The target was translation initiation factor IF-3 from Lactobacillales.

Target sequence: MFSRKNNEGVKTIAKKDLFINNEIRVREVRLIGLDGEQLGIKPLAQAQAIADDANVDLVLIQPQATPPVARIMDYGKFKFEYQKKQKNNVRSKALLPLKKSV

Starting nanobody: DVQLVESGGGLVQPGGSLRLSCAASGRISDDFAMGWFRQAPGKEREFIGAIFLVFGLTYYALSEKGRFTISRDNSKNTLYLQMNSLRPEDTAVYYCAAHEKGYFTRPSDVDYWGQGTLVTVSS

Here is the predicted structure of the unmutated complex.
Amino acid sequence: MFSRKNNEGVKTIAKKDLFINNEIRVREVRLIGLDGEQLGIKPLAQAQAIADDANVDLVLIQPQATPPVARIMDYGKFKFEYQKKQKNNVRSKALLPLKKSV
Amino acid sequence: DVQLVESGGGLVQPGGSLRLSCAASGRISDDFAMGWFRQAPGKEREFIGAIFLVFGLTYYALSEKGRFTISRDNSKNTLYLQMNSLRPEDTAVYYCAAHEKGYFTRPSDVDYWGQGTLVTVSS
Repeated sequence: MFSRKNNEGVKTIAKKDLFINNEIRVREVRLIGLDGEQLGIKPLAQAQAIADDANVDLVLIQPQATPPVARIMDYGKFKFEYQKKQKNNVRSKALLPLKKSV
Repeated sequence: DVQLVESGGGLVQPGGSLRLSCAASGRISDDFAMGWFRQAPGKEREFIGAIFLVFGLTYYALSEKGRFTISRDNSKNTLYLQMNSLRPEDTAVYYCAAHEKGYFTRPSDVDYWGQGTLVTVSS
């Protein structure tokens, strides 16, 4: 009962973090390429191999689609750019990190 | 319910540019994709491109080679289509579209359509 909350307790899913690489647990995905090109429906292992060959991540963008949609991309760079675009909203909500307001 | 209203269509000369807008209202979640189709006279609706709302990631029809760009203003819940280097064959009714399950390229996938805005490319 306790100590088995590995999905919700470990990943900050409520903060819109996406599942990537070995976190993905679907059988197949609709794969979108680096430049937004449609690469078709692929088994998970094949989609991961394509991401590995390109030295980027496999990112599950739309887990509720049928089949789920994944995209190959540099997820760390994407998160950085996304957070940069959102900084005004975060500050305007007065959700400043406690570390910065000390 | 979701409502989509396109604007920005009109008459433009060949080689010109035009920016279409789609104002979205109603129950729209991050799971949606939104995008653009067009329909030339006598033809079926043709997919142009779309954006995943969760992080604003775009994807395009293979036939689109960089003349059209999709973007979104999250604060205004507005989708844009920037069209450059327009040609007479781009003359069509342009439709904003949305799908609740996040991915679409076919008209049969679409849950919500706008009314369309006419773009005419002519001298």

All structures and binding changes described here were predicted by computation, not measured.

Following F52I+Y59K, the target was predicted to be bound worse than by the starting design. Both swaps removed aromatic rings from the binder's CDR2, and one added a positive charge. Neither design could be placed reliably on the target, so no contact explained the drop. The starting design remained the current lead.

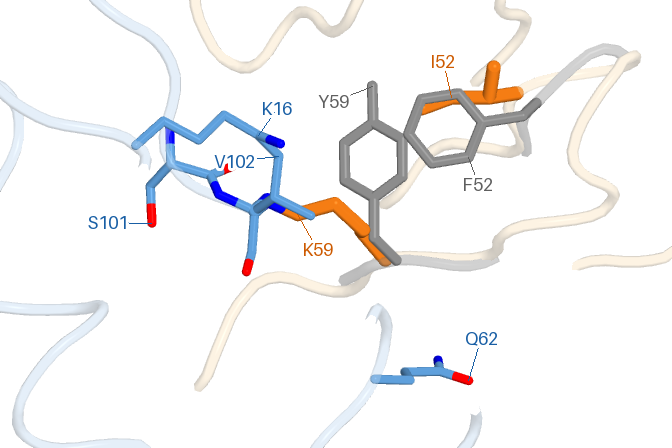
F52I+Y59K near target Lys16 and Gln62, with the old binder overlaid on the new pose; old side chains are gray, new ones orange and target residues blue. Throughout, dashed lines are the polar contacts of just the one model drawn; a bond that most other predictions lack is treated as absent in the text.

The mutant F52D+V54R was classed as affinity-enhancing in the prediction and became the current lead. The binder now had a defined pose, although the new CDR2 residues sat at its fringe: Asp52 only grazed target Gln62, and Arg54 only brushed target Tyr82. Charged side chains may have suited these edge positions better than hydrophobic ones, but neither swap was tested alone.

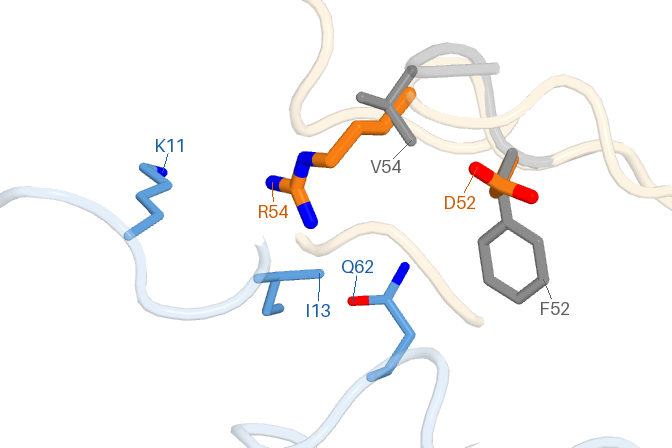
F52D+V54R near target Lys11, Ile13 and Gln62, with the old binder overlaid on the new pose.

Against the target, F55V made for a worse predicted binder than the current lead. Phe55 in CDR2 had rested against a hydrophobic patch formed by target Leu18, Ile61, Phe78 and Tyr82. With valine, the pose became uncertain. Valine is also hydrophobic, but it was probably too short to span that patch.

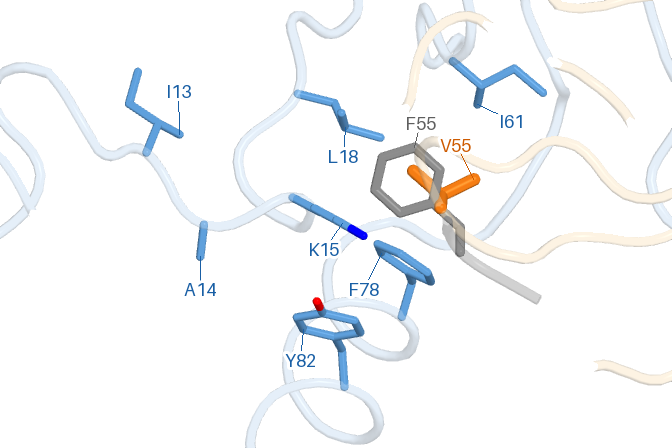
F55V beside target Leu18, Ile61, Phe78 and Tyr82.

Checked in silico, L57V+Y103N looked like a large downgrade. In the current lead, CDR2 Leu57 lay against target Ile61, Arg71 and Phe78, while CDR3 Tyr103 covered target Arg30, Ile32 and Val69 and hydrogen-bonded to Gln38. The mutant had no dependable pose. Both swaps shrank a packing side chain, so either could have caused the loss.

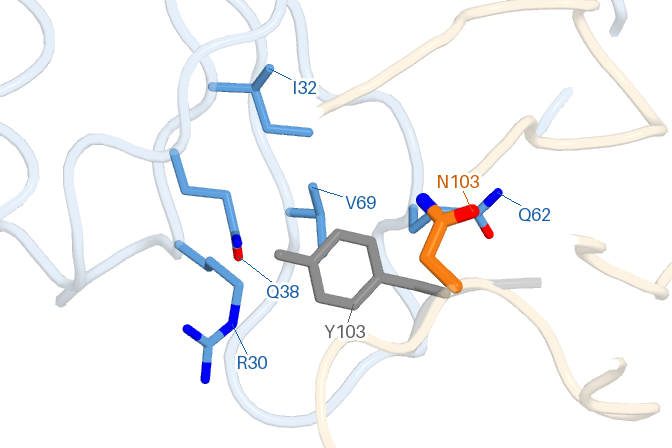
Y103N beside target Arg30, Ile32, Gln38 and Val69, with the mutant overlaid on the earlier pose.

With G26A+D30S, the target was expected to be bound about as well as by the current lead. Neither CDR1 position kept up a contact with the target before or after the swaps, which fitted the neutral result even though the pose moved. The swaps were not carried forward.

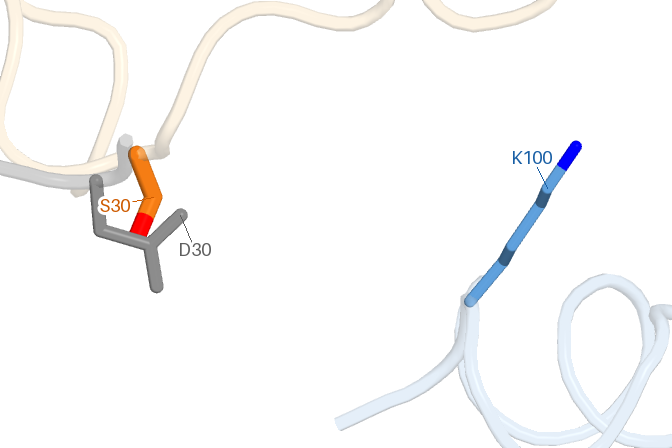
D30S, shown with target Lys100.

For L57D+Y103E, the computed classification was strongly affinity-reducing. Acids replaced binder Leu57 and Tyr103, and the binder could no longer be placed with confidence. Carboxylates are costly to strip of water, and they probably made poor partners for target Ile61 and Phe78 at one site, or Ile32 and Val69 at the other. A target arginine at each site was evidently not enough to rescue the pair.

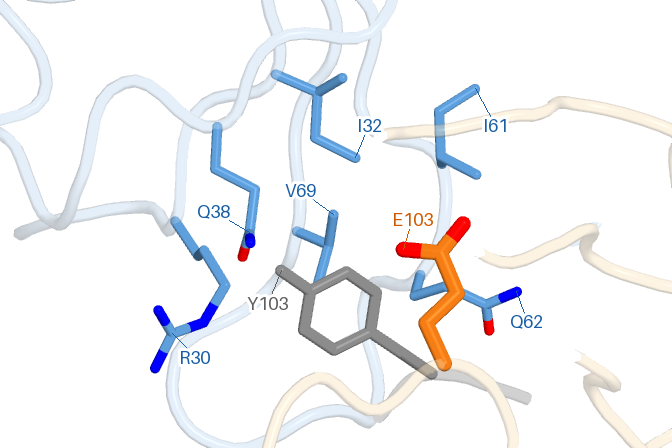
Y103E beside target Arg30, Ile32, Gln38 and Val69, with the mutant overlaid on the earlier pose.

Y103F+T105D made for a far better binder in the model and became the current lead. In CDR3, Phe103 kept the ring's packing against target Arg30, Ile32 and Val69, gave up the hydrogen bond to Gln38 and gained a backbone hydrogen bond to Gln62. Binder Thr105 had simply leaned on target Gln38, whereas Asp105 hydrogen-bonded to it and formed a salt bridge with target Arg30.

The pose also shifted, bringing binder Tyr59 against target Gln38 and binder Leu62 against target Glu37, and giving binder Lys101 a backbone hydrogen bond to target Gln62. The new charge pair was a plausible contributor, but the gain could not be divided between the swaps.

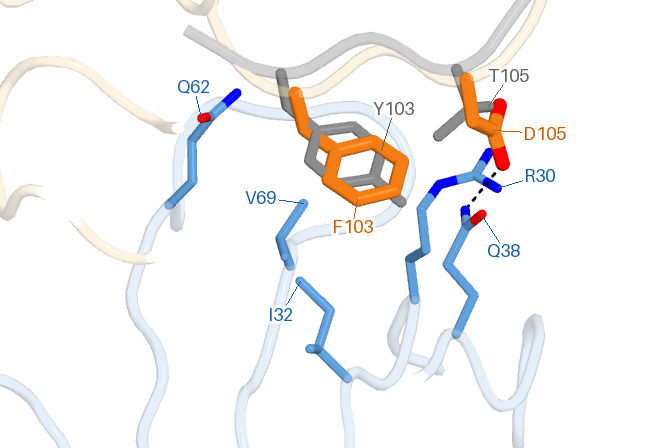
Y103F+T105D among target Arg30, Ile32, Gln38, Gln62 and Val69.

A computational check of F55V+K101Y pointed to a severe downgrade. Binder Phe55 had contacted target Leu18, Phe78 and Tyr82, and CDR3 Lys101 had made its backbone bond to target Gln62; the mutant found no convincing pose. F55V had already hurt on its own and probably did so again, while the effect of Tyr101 remained unknown.

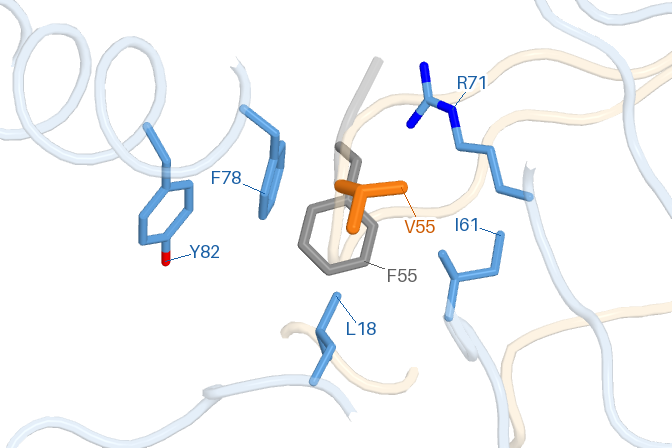
F55V beside target Leu18, Ile61, Arg71, Phe78 and Tyr82.

Following F32Y+F55L, predicted binding was about level with the current lead. Binder position 32, in CDR1, made no lasting contact with either ring. Leu55 retained target Leu18 and Phe78 and traded Tyr82 for Ile61. Leucine reaches farther than valine, which may explain why it could still occupy the patch. Neither swap was kept.

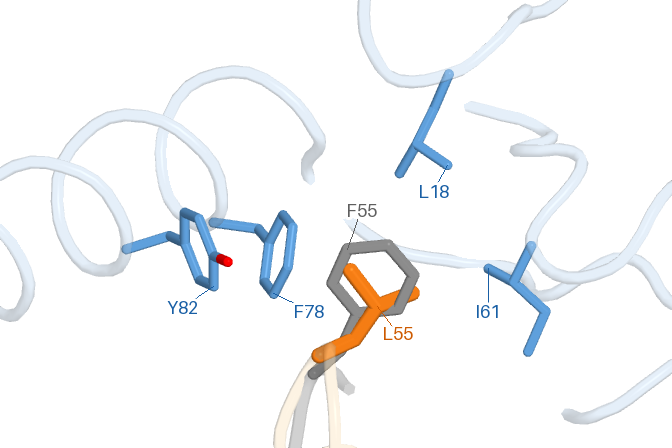
F55L against target Leu18, Ile61, Phe78 and Tyr82.

The mutant F55L+D105E was computed to be affinity-reducing. Binder Leu55 again exchanged target Tyr82 for Ile61. Glu105 preserved the salt bridge to target Arg30 and the hydrogen bond to Gln38, and also packed against that glutamine. However, target Gln38 lost its packing with binder Tyr59 and its backbone-to-backbone hydrogen bond with framework Tyr60. The longer acid may have held that stretch of the binder away.

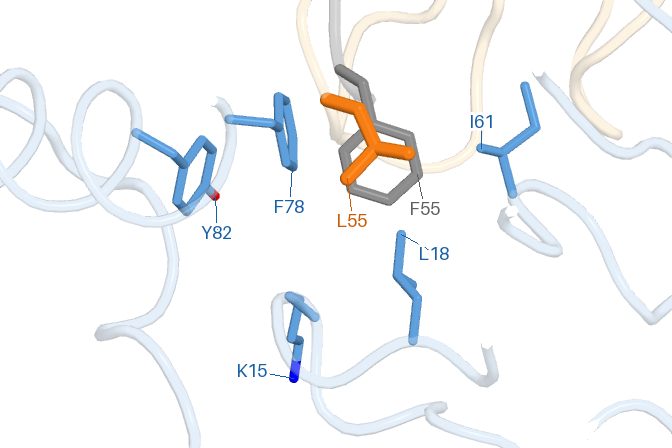
F55L with target Lys15, Leu18, Ile61, Phe78 and Tyr82.

Against the target, F55L+D109E gave a worse modelled binder than the current lead. Binder Leu55 sat on target Leu18, Ile61 and Phe78, again missing Tyr82, while CDR3 position 109 had no consistent contact with either acid. The contacts did not explain why this pair fell behind when F32Y+F55L had not. None of the Leu55 mutants had improved on phenylalanine.

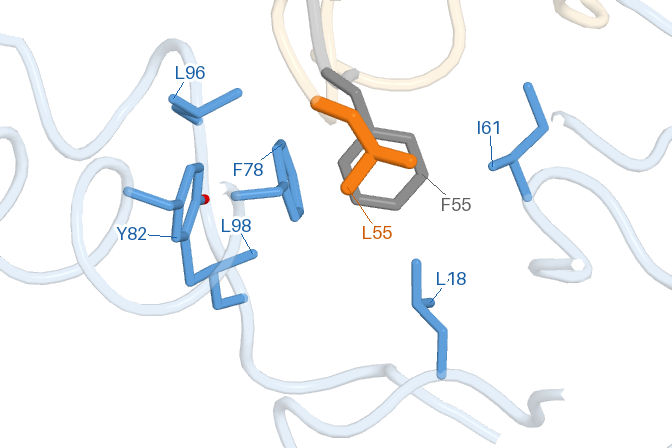
F55L with target Leu18, Ile61, Phe78, Tyr82, Leu96 and Leu98.

In silico, R54K+F55P looked like a major downgrade. Binder Arg54 had only skimmed target Tyr82, and lysine kept its charge. Proline, by contrast, removed the ring that had lain on target Leu18, Phe78 and Tyr82 and restricted the CDR2 backbone. No reliable pose remained. F55P was the likelier cause, though it was not isolated.

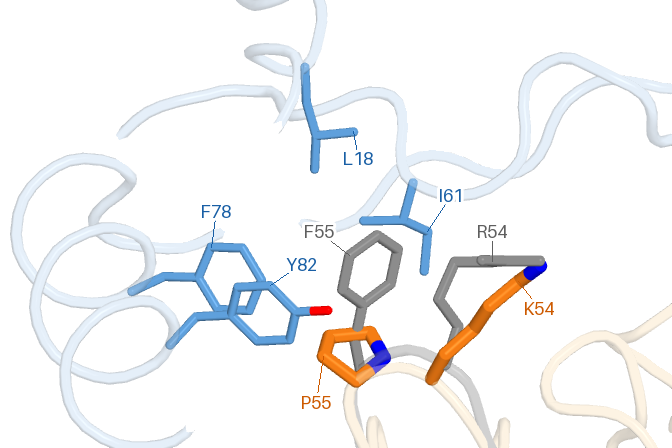
R54K+F55P near target Leu18, Ile61, Phe78 and Tyr82, with the mutant overlaid on the earlier pose.

After L57E, the target was predicted to be bound far worse than by the current lead. Binder Leu57 had nestled among target Ile61, Arg71, Met73 and Phe78, and glutamate left the pose unresolved. This single swap suggested that the site needed nonpolar packing, despite the positive charge of Arg71. It also agreed with the earlier loss from the pair containing L57D.

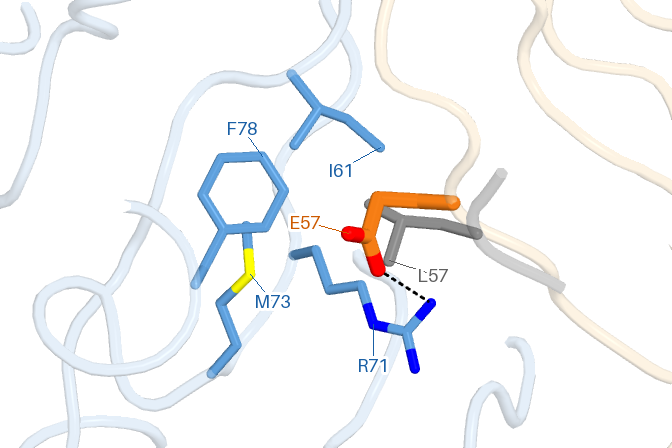
L57E among target Ile61, Arg71, Met73 and Phe78.

The model classed T58P as affinity-enhancing, and this mutant became the current lead. Like the threonine before it, Pro58 in CDR2 made a backbone hydrogen bond to target Arg71. Nearby, binder Tyr60 gained packing against target Gly36. Proline keeps the carbonyl that can accept such a bond, and its ring may have steadied the backbone in a shape suited to the target.

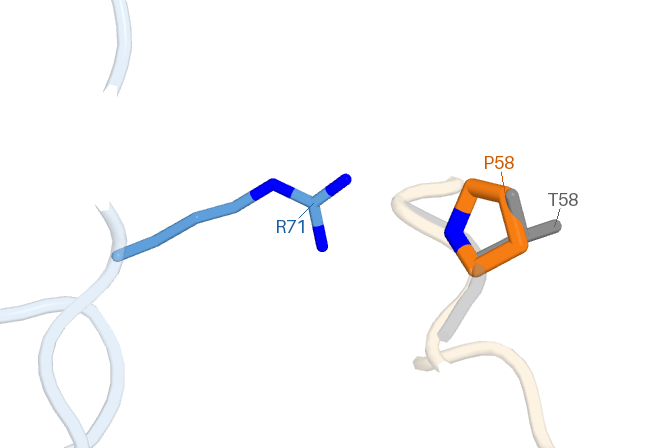
T58P beside target Arg71.

D105K made for a far worse predicted binder. Binder Asp105 had paired with target Arg30 and hydrogen-bonded to Gln38, whereas the lysine mutant had no trustworthy pose. Reversing the charge probably turned attraction to the arginine into repulsion.

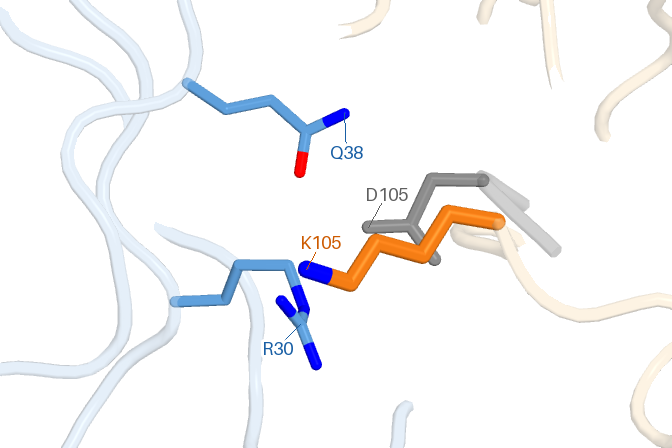
D105K beside target Arg30 and Gln38.

Checked by computation, D105E looked like a large downgrade from the current lead. Binder Glu105 kept both the salt bridge to target Arg30 and the hydrogen bond to Gln38, and the losses appeared elsewhere. Binder Tyr59 left target Gln38, binder Tyr60 lost its backbone pairing with that residue, and binder Leu62 left target Glu37. This echoed F55L+D105E and suggested that one extra methylene was enough to disturb the neighbouring contacts. Aspartate was retained.

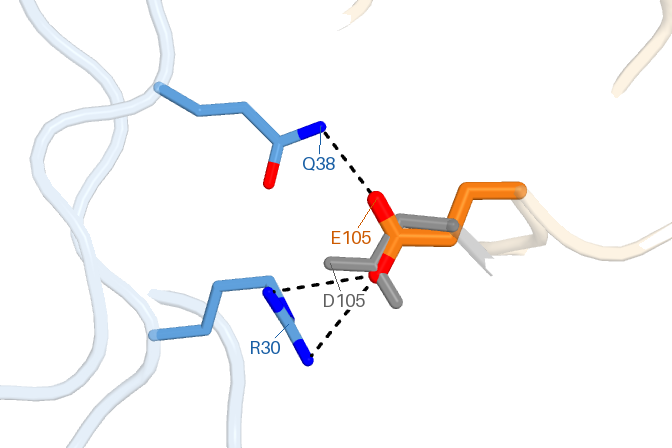
D105E beside target Arg30 and Gln38.

The best design overall carried F52D+V54R+T58P+Y103F+T105D. It was predicted to bind far better than the starting nanobody, with moderate confidence in the modelled interface.

Final sequence: DVQLVESGGGLVQPGGSLRLSCAASGRISDDFAMGWFRQAPGKEREFIGAIDLRFGLPYYALSEKGRFTISRDNSKNTLYLQMNSLRPEDTAVYYCAAHEKGFFDRPSDVDYWGQGTLVTVSS

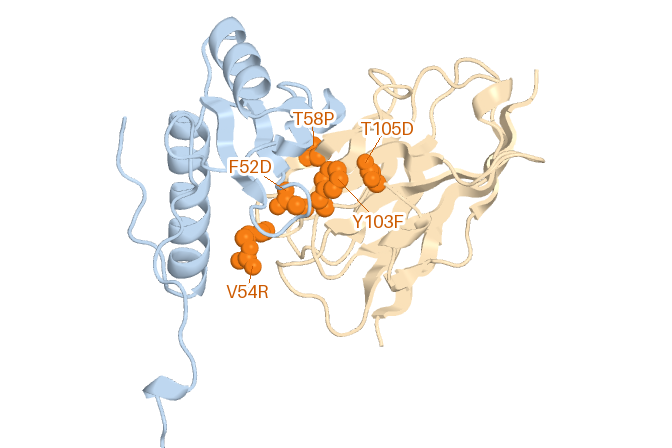
The whole final complex, with the target pale blue, the binder pale orange and the side chains that differ from the start as orange spheres.

The predictions favored hydrophobic side chains at binder positions 55, 57 and 103. In the final design, Phe55 lay on target Leu18 and the helical Phe78 and Tyr82. Leu57 met target strand residues Arg71 and Met73, and Phe103 covered target strand residues Arg30, Ile32 and Val69. Position 105 needed a short acid, with Asp105 engaging target Arg30 and Gln38.

Backbone hydrogen bonds supported these anchors, running from binder Pro58 to target Arg71, from binder Tyr60 to target Gly36 and Gln38, and from binder Lys101 and Phe103 to target Gln62. Binder Phe47, Tyr59 and Leu62 packed along the target loop holding Glu37 and Gln38. Proline was preferred to threonine at binder position 58, and Asp52 with Arg54 to the original hydrophobic pair, while the mutants with CDR1 swaps offered no gain.

The clearest things to avoid in the binder were valine at 55, an acid at 57, and either lysine or the longer glutamate at 105. Proline at 55, valine at 57, and asparagine or glutamate at 103 also appeared unfavorable, although they were tested only in pairs. Leucine at 55 was at best tolerated, so the predictions favored keeping the aromatic ring there.